# A minibinder against a nuclear transport factor 2 family protein

The surface this binder covers is mostly loop: a proline-rich stretch near the target's C-terminus, together with a short neighbouring strand. The target is a nuclear transport factor 2 family protein from a Gemmatimonadota bacterium, and the binder is a helical protein of 83 residues.

Target sequence: MSRLVWTLPALAAVTLLTSGVEAQNNEERAVITAAQAVFDAMEALDPEAFRNAMVPDGFLMAVRSETTRRTTRDDFAANIARQTRPMIERMWDPEVRIDGPVATVWAPYDFYSATEFSHCGTDAFQLAKTADGWKVVMISYTSHAPPTCSMHPDGPPR

Starting binder: GKPTPDEIAYLFAREMHQKIQSIEDPEMRAFVQQKVAEQGGNNPVAQALKNASKMTEQDIEQKKQEFLKLLEELKEEFRRQQQ

Folding the sequences together gives this model.
């Protein structure tokens, strides 16, 4: 019976392949989690959590057809500190690319002020892997109104 | 359970996005997309989504009829420009 020879090499090969896929998937989840930390800080109205999700010299860039508007990490955190209504931003179907300590996340998003729909568009994240893990370097984004953007498949936020 | 006004407005917005995307003539589709985008948050779909929690189902249906009328007017405007 030749099963013993085949099972040992096949099990080792399968284990190595699945371990490599798991490591790659874990890194993608870590990148998405780092991007999500920005949204979590906004929802919590927590400026310190927001600052910790981004690198110190990070920024956001609102992009319109012929203009751009830059907001530093710290200025955005100050804006969060002035808010009394949760800032609910959701992304779906994120596309992740990773090369060593550099990553991008591209996703459609929507934004609610508490339960009130505000706008939708695309978020384009740049991230860097630091000694403290993945951090957002910058977010460029568009702002549109429905129905010119796609809609979150799960419906409105709860 | 029964859909909330927010869910009704959301389904309306999804339906209207799909309706624009289904316009067969790509030049007409681009024209409609551009004109709706120029209205920004003032278009009836965006208004329904923004205000859904303060609206009845009848209010949202009225917004749907307003947007469908706008869509037909934009298609007709495009056709007139082609003459």

The structures and effects we follow come from a prediction model, and real binding may behave differently.

At the outset, the binder's first helix lies along the target from Pro147 to Pro156. The other helices gather around Pro146, Pro147 and Thr148, and the third also reaches Glu116 and Phe117. Each step mutates the running best and is compared with it.

## 1. Arg14→Glu

Arg14→Glu, in the binder's first helix, decreases predicted affinity. Arginine rests against the target's Met151, whereas glutamate makes a hydrogen bond to that residue's backbone. The new bond may not repay the lost packing, and the starting design stays.

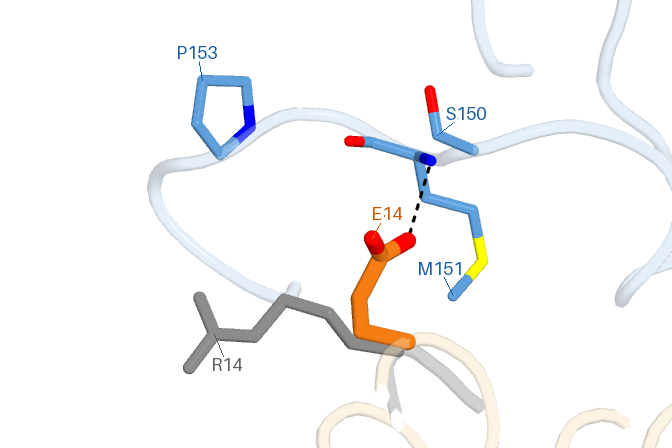
Arg14→Glu beside the target's Ser150, Met151 and Pro153, with the old side chain gray, the new one orange and target residues blue. Here and below, any dashes link polar atoms that lie close in one sampled model; some don't hold up in repeat predictions, and the text doesn't count them.

## 2. His17→Ile

With His17→Ile, also in the first helix, the modelled interaction gets stronger. Histidine hydrogen-bonds to the target backbone at Pro147 and Cys149. Isoleucine gives up those bonds, keeps contact with Pro147 and Ser150, and reaches Met151.

Elsewhere in the binder, Ile20 meets Pro147, Tyr10 gains a hydrogen bond to the Pro153 backbone, and Arg14 eases away from Met151. Better nonpolar packing plausibly outweighs the lost bonds. This becomes the running best.

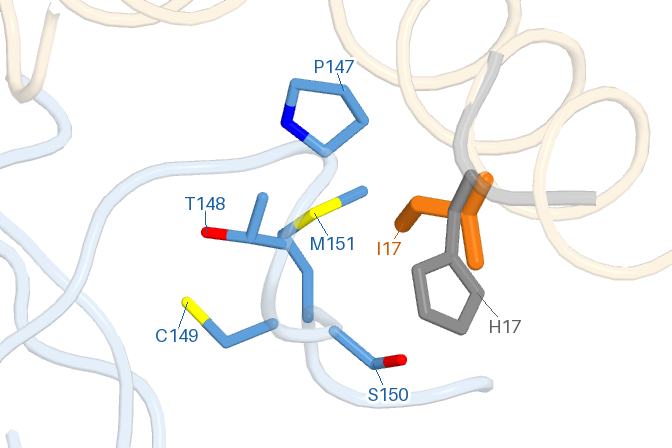
His17→Ile beside the target's Pro147 through Met151.

## 3. Leu49→Ala

Predicted affinity falls with Leu49→Ala in the third helix. Leucine spans the target's Phe117, Pro146 and Met151, while alanine reaches only Phe117, and the binder's Ile17 loses Met151 too. In this setting the smaller side chain seems to loosen a hydrophobic cluster, so leucine stays.

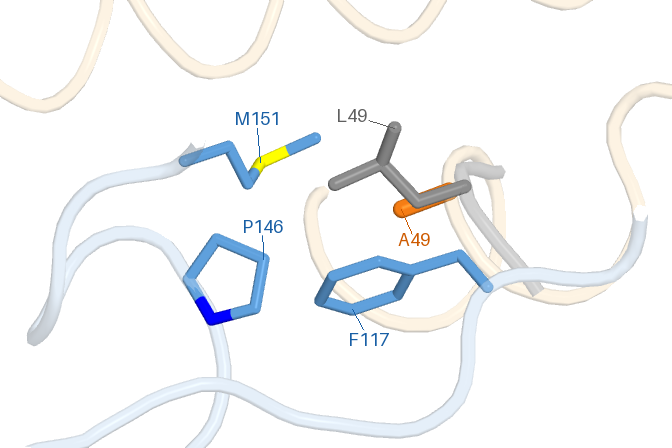
Leu49→Ala with the target's Phe117, Pro146 and Met151.

## 4. Ala37→Ser

Ala37→Ser, in the second helix, leaves predicted affinity about the same. Either small side chain just grazes the target's Thr148, and the hydroxyl finds no partner on the target. We keep alanine.

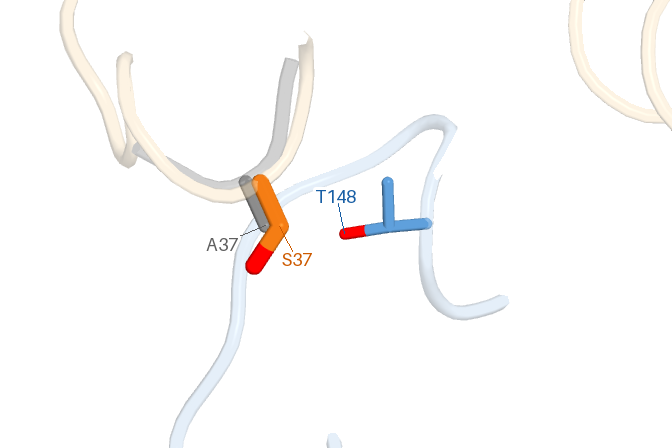
Ala37→Ser next to the target's Thr148.

## 5. Tyr10→His

Tyr10→His, in the first helix, makes the modelled interaction far weaker. Tyrosine lies against the target's Met151, Gly155 and Pro156 and hydrogen-bonds to the backbone of His152, Pro153 and Gly155. With histidine, the model cannot place the binder reliably. A smaller, more polar ring probably fails to span this part of the loop, and tyrosine remains.

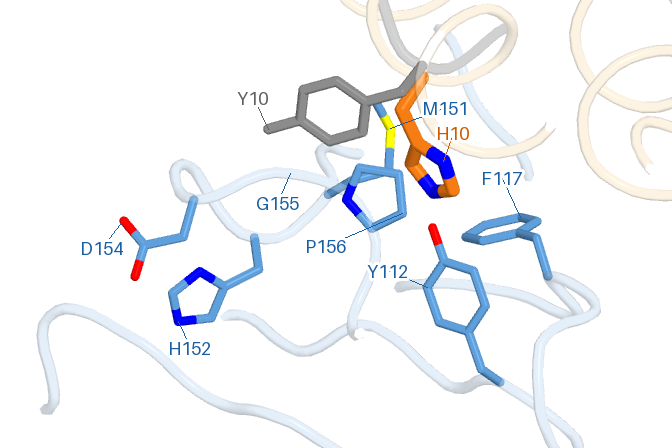
Tyr10→His, laid onto the earlier design's pose, with target residues including Met151, His152, Gly155 and Pro156.

## 6. Arg14→Ala

Predicted affinity drops sharply with Arg14→Ala. By now arginine only brushes the target's Met151 and Pro153, yet without it the binder's placement becomes uncertain. Such light contacts do not explain so large an effect. Arginine stays.

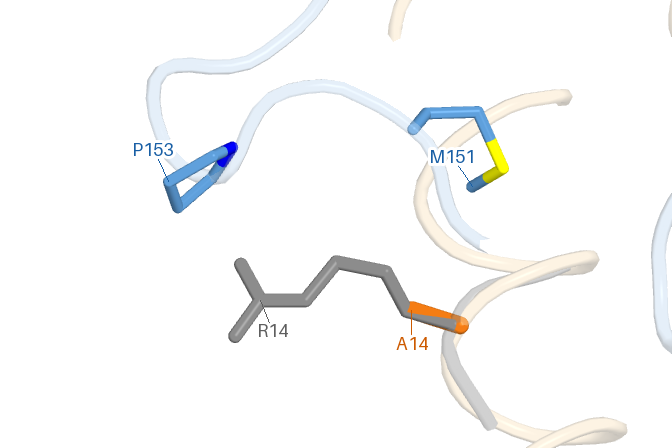
Arg14→Ala, overlaid on the earlier design's pose, near the target's Met151 and Pro153.

## 7. Phe67→Gln

Phe67→Gln, in the fourth helix, brings a large decrease in predicted affinity. Phenylalanine sits against the target's Pro147, a favourable pairing of aromatic and proline rings. With polar glutamine, no dependable binding arrangement emerges. The ring may also support the binder's own core, and we retain it.

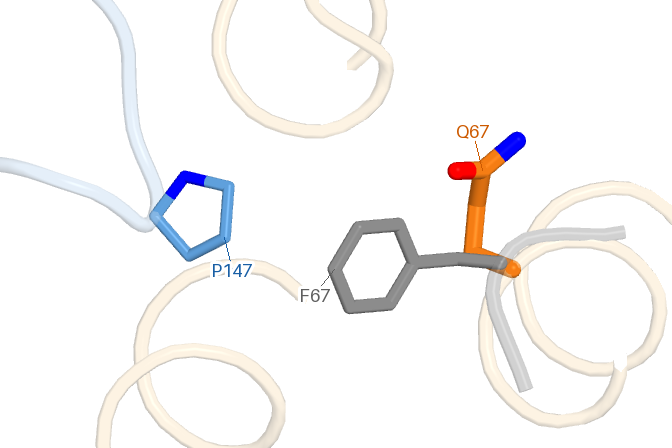
Phe67→Gln, superimposed on the earlier design's pose, by the target's Pro147.

## 8. Ala37→Phe

The modelled interaction gets much weaker with Ala37→Phe. Where alanine skims the target's Thr148, phenylalanine presses against His144 instead. Since serine is tolerated, this position probably has room only for something small. The mutation is dropped.

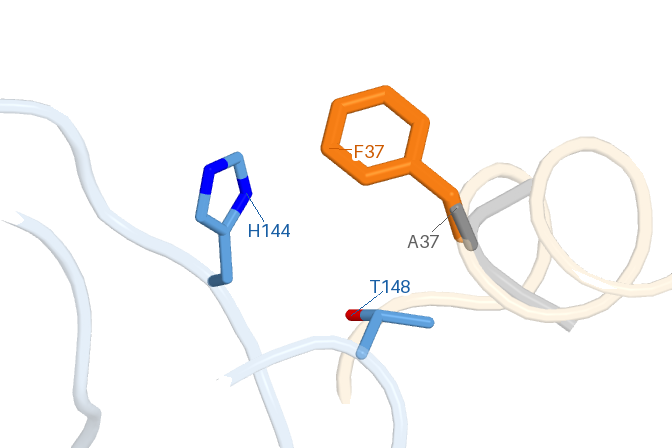
Ala37→Phe with the target's His144 and Thr148.

## 9. Asp6→Gln

For Asp6→Gln, early in the first helix, predicted affinity increases. Aspartate makes only glancing contact with the target's Thr115 and Pro156. Glutamine settles against Pro156, and the binder's Lys50 gains contact with Phe117. A longer, uncharged side chain likely suits the nonpolar proline ring better. This is the new running best.

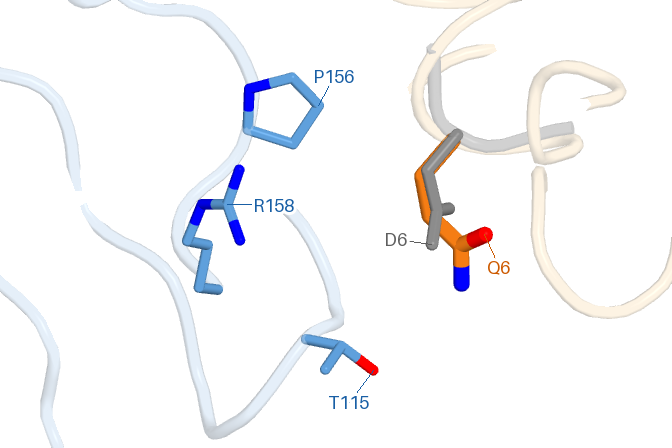
Asp6→Gln among the target's Thr115, Pro156 and Arg158.

## 10. Val45→Tyr

Val45→Tyr, in the third helix, greatly weakens the modelled interaction. Tyrosine keeps valine's contacts with the target's Pro146 and Pro147 and adds a hydrogen bond to the Pro146 backbone, while the binder's Ser53 bonds to Glu116.

But look at the rest of the binder: Ile17 loses Ser150, Val36 loses Thr148, and Leu49 loses Pro146. The bulky ring appears to push its neighbours off the loop, costing more than the bonds return. Valine stays.

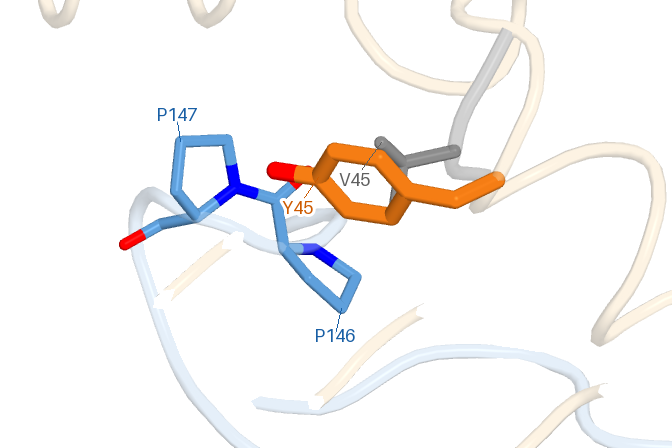
Val45→Tyr against the target's Pro146 and Pro147.

## 11. Met16→Trp

Predicted affinity decreases with Met16→Trp in the first helix. Both residues touch the target's Pro147 only lightly, and the binder's Lys50 loses Phe117. The extra bulk adds no packing against the target and may disturb the fit, so we keep methionine.

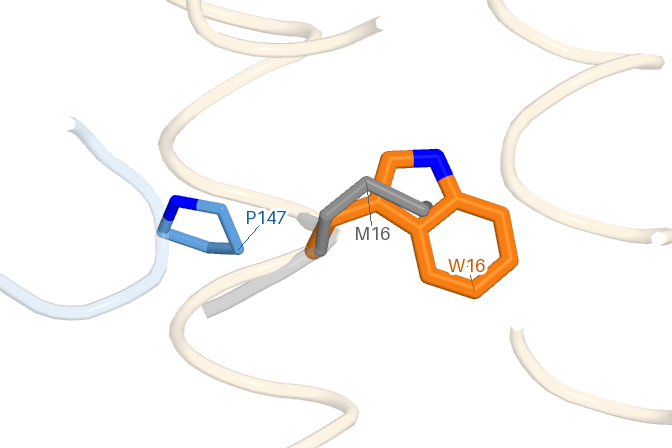
Met16→Trp near the target's Pro147.

## 12. Met16→Ile

Met16→Ile leaves the modelled interaction essentially unchanged. Isoleucine meets the target's Pro147 more fully than methionine does, without a clear benefit. A medium-sized hydrophobic residue seems sufficient, and the running best stands.

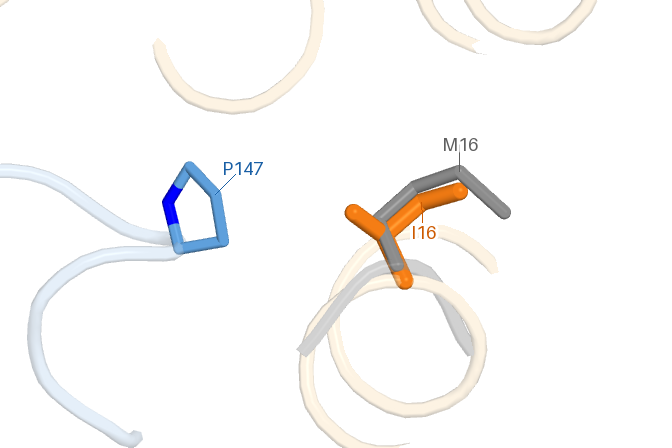
Met16→Ile beside the target's Pro147.

## 13. Tyr10→Trp, Ile17→Gln, Gln33→Phe and Leu49→Ala

Together, Tyr10→Trp, Ile17→Gln, Gln33→Phe and Leu49→Ala increase predicted affinity. Trp10 keeps tyrosine's contacts with the target's Met151, Gly155 and Pro156 and the bond to the His152 backbone. It gives up the bonds to Pro153 and Gly155 but lies against Pro153. Gln17 trades isoleucine's packing for hydrogen bonds to the Pro147 backbone and Ser150.

In the second helix, Phe33 rests on Thr148, which glutamine hardly reached. Ala49 again retains only Phe117, and the binder's Ala13 and Ile20 lose Met151 and Pro147, respectively.

Broader aromatic cover and well-placed hydrogen bonds may offset those losses, but we cannot credit any single mutation. Leu49→Ala was unfavourable alone, so it is either compensated here or acts differently among new neighbours. All four pass into the running best.

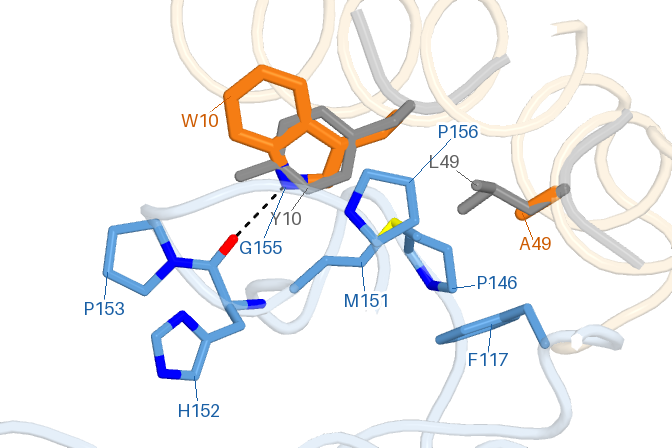
Tyr10→Trp and Leu49→Ala with target residues including Phe117, Pro146, Met151, Pro153 and Pro156.

## 14. Arg14→His

Predicted affinity holds about level with Arg14→His. Arginine's faint contacts with the target's Met151 and Pro153 disappear, and histidine forms no lasting ones. Those contacts look dispensable in this design, though arginine is kept.

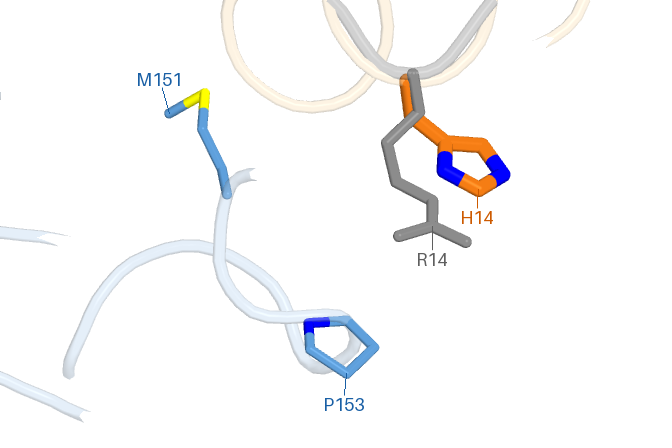
Arg14→His near the target's Met151 and Pro153.

## 15. Trp10→Leu

With Trp10→Leu, the modelled interaction becomes far weaker. Tryptophan covers much of the target's loop from Met151 to Pro156, whereas leucine keeps no stable contact. The binder shifts position, and its Lys50 loses Phe117. Taken with the histidine result, this suggests that the site needs a large aromatic ring that can also donate a hydrogen bond. Tryptophan stays.

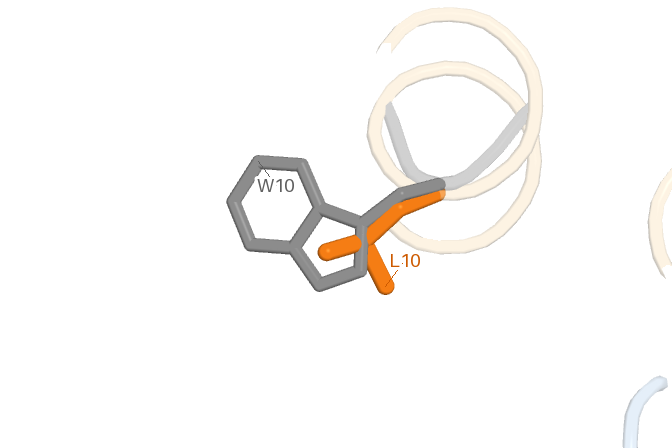
Trp10→Leu, with the old binder laid onto the new pose and no target residue close enough to draw.

## 16. Lys50→Arg

Lys50→Arg, in the third helix, makes no appreciable difference to predicted affinity. Both residues lean on the target's Phe117, presumably because either long, positively charged side chain can lie along an aromatic ring. Lysine remains.

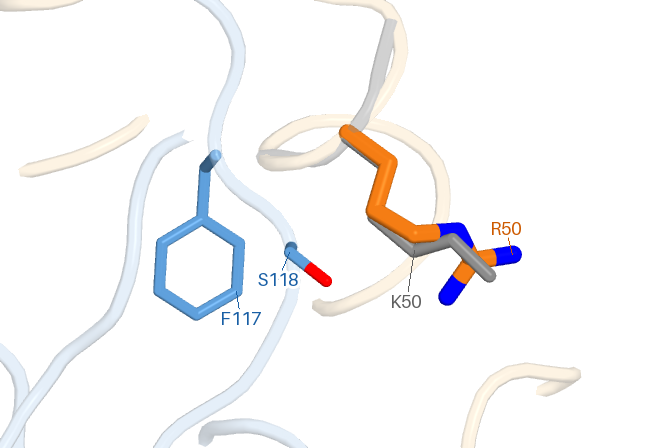
Lys50→Arg by the target's Phe117 and Ser118.

## 17. Arg14→Tyr

The modelled interaction is much the same after Arg14→Tyr. Tyrosine loses arginine's light touch on the target's Met151 and Pro153 and makes no persistent contact of its own, so arginine stays. Histidine and tyrosine are tolerated where glutamate and alanine were not. That might reflect a preference for sizeable, non-acidic residues, but the surrounding design has also changed.

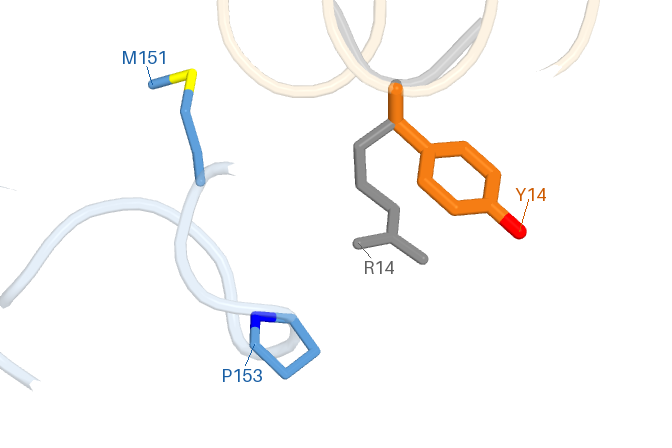
Arg14→Tyr alongside the target's Met151 and Pro153.

## What this target wants from a binder

The best design overall is the one from step 13, with a far higher predicted affinity than the start and a confidently modelled interface. It carries Asp6→Gln, Tyr10→Trp, His17→Gln, Gln33→Phe and Leu49→Ala.

Final binder: GKPTPQEIAWLFAREMQQKIQSIEDPEMRAFVFQKVAEQGGNNPVAQAAKNASKMTEQDIEQKKQEFLKLLEELKEEFRRQQQ

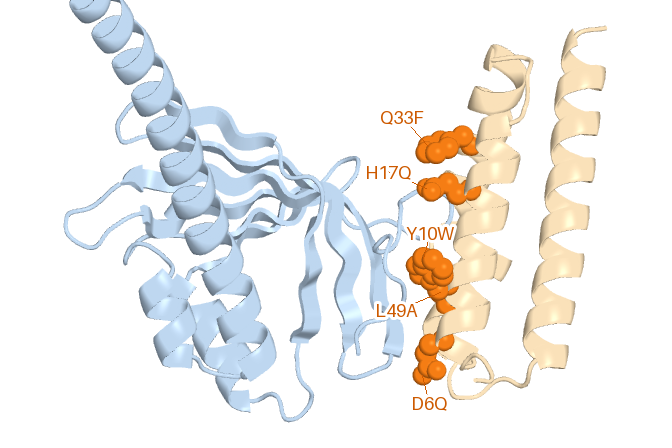
The final complex, with the target pale blue, the binder pale orange and side chains that differ from the start as orange spheres.

The predictions favour a binder that holds the proline-rich loop at both ends. At one end, binder position 10 needs tyrosine or tryptophan to cover the target's Met151 to Pro156 and bond to its backbone. The binder's Gln6 and Glu7 add contact with Pro156.

At the other end, the target's Pro146 and Pro147 suit a nonpolar cradle: aromatic Phe67, compact Val45, Val36, and methionine or isoleucine at binder position 16. The binder's Asn43 bonds to the Pro146 backbone. Position 17 accepts isoleucine for packing or, in the final combination, glutamine for hydrogen bonding.

Around the edges, the target's Thr148 takes the binder's Phe33 and a small residue at 37, while Phe117 accepts lysine or arginine at 50. Alanine at 49 is supported only alongside its companion mutations.

The predictions argue against histidine or leucine at binder position 10, glutamine at 67, alanine or glutamate at 14, and bulky aromatics at 16, 37 or 45. They also warn against adding a hydrogen bond at the expense of the packing around it.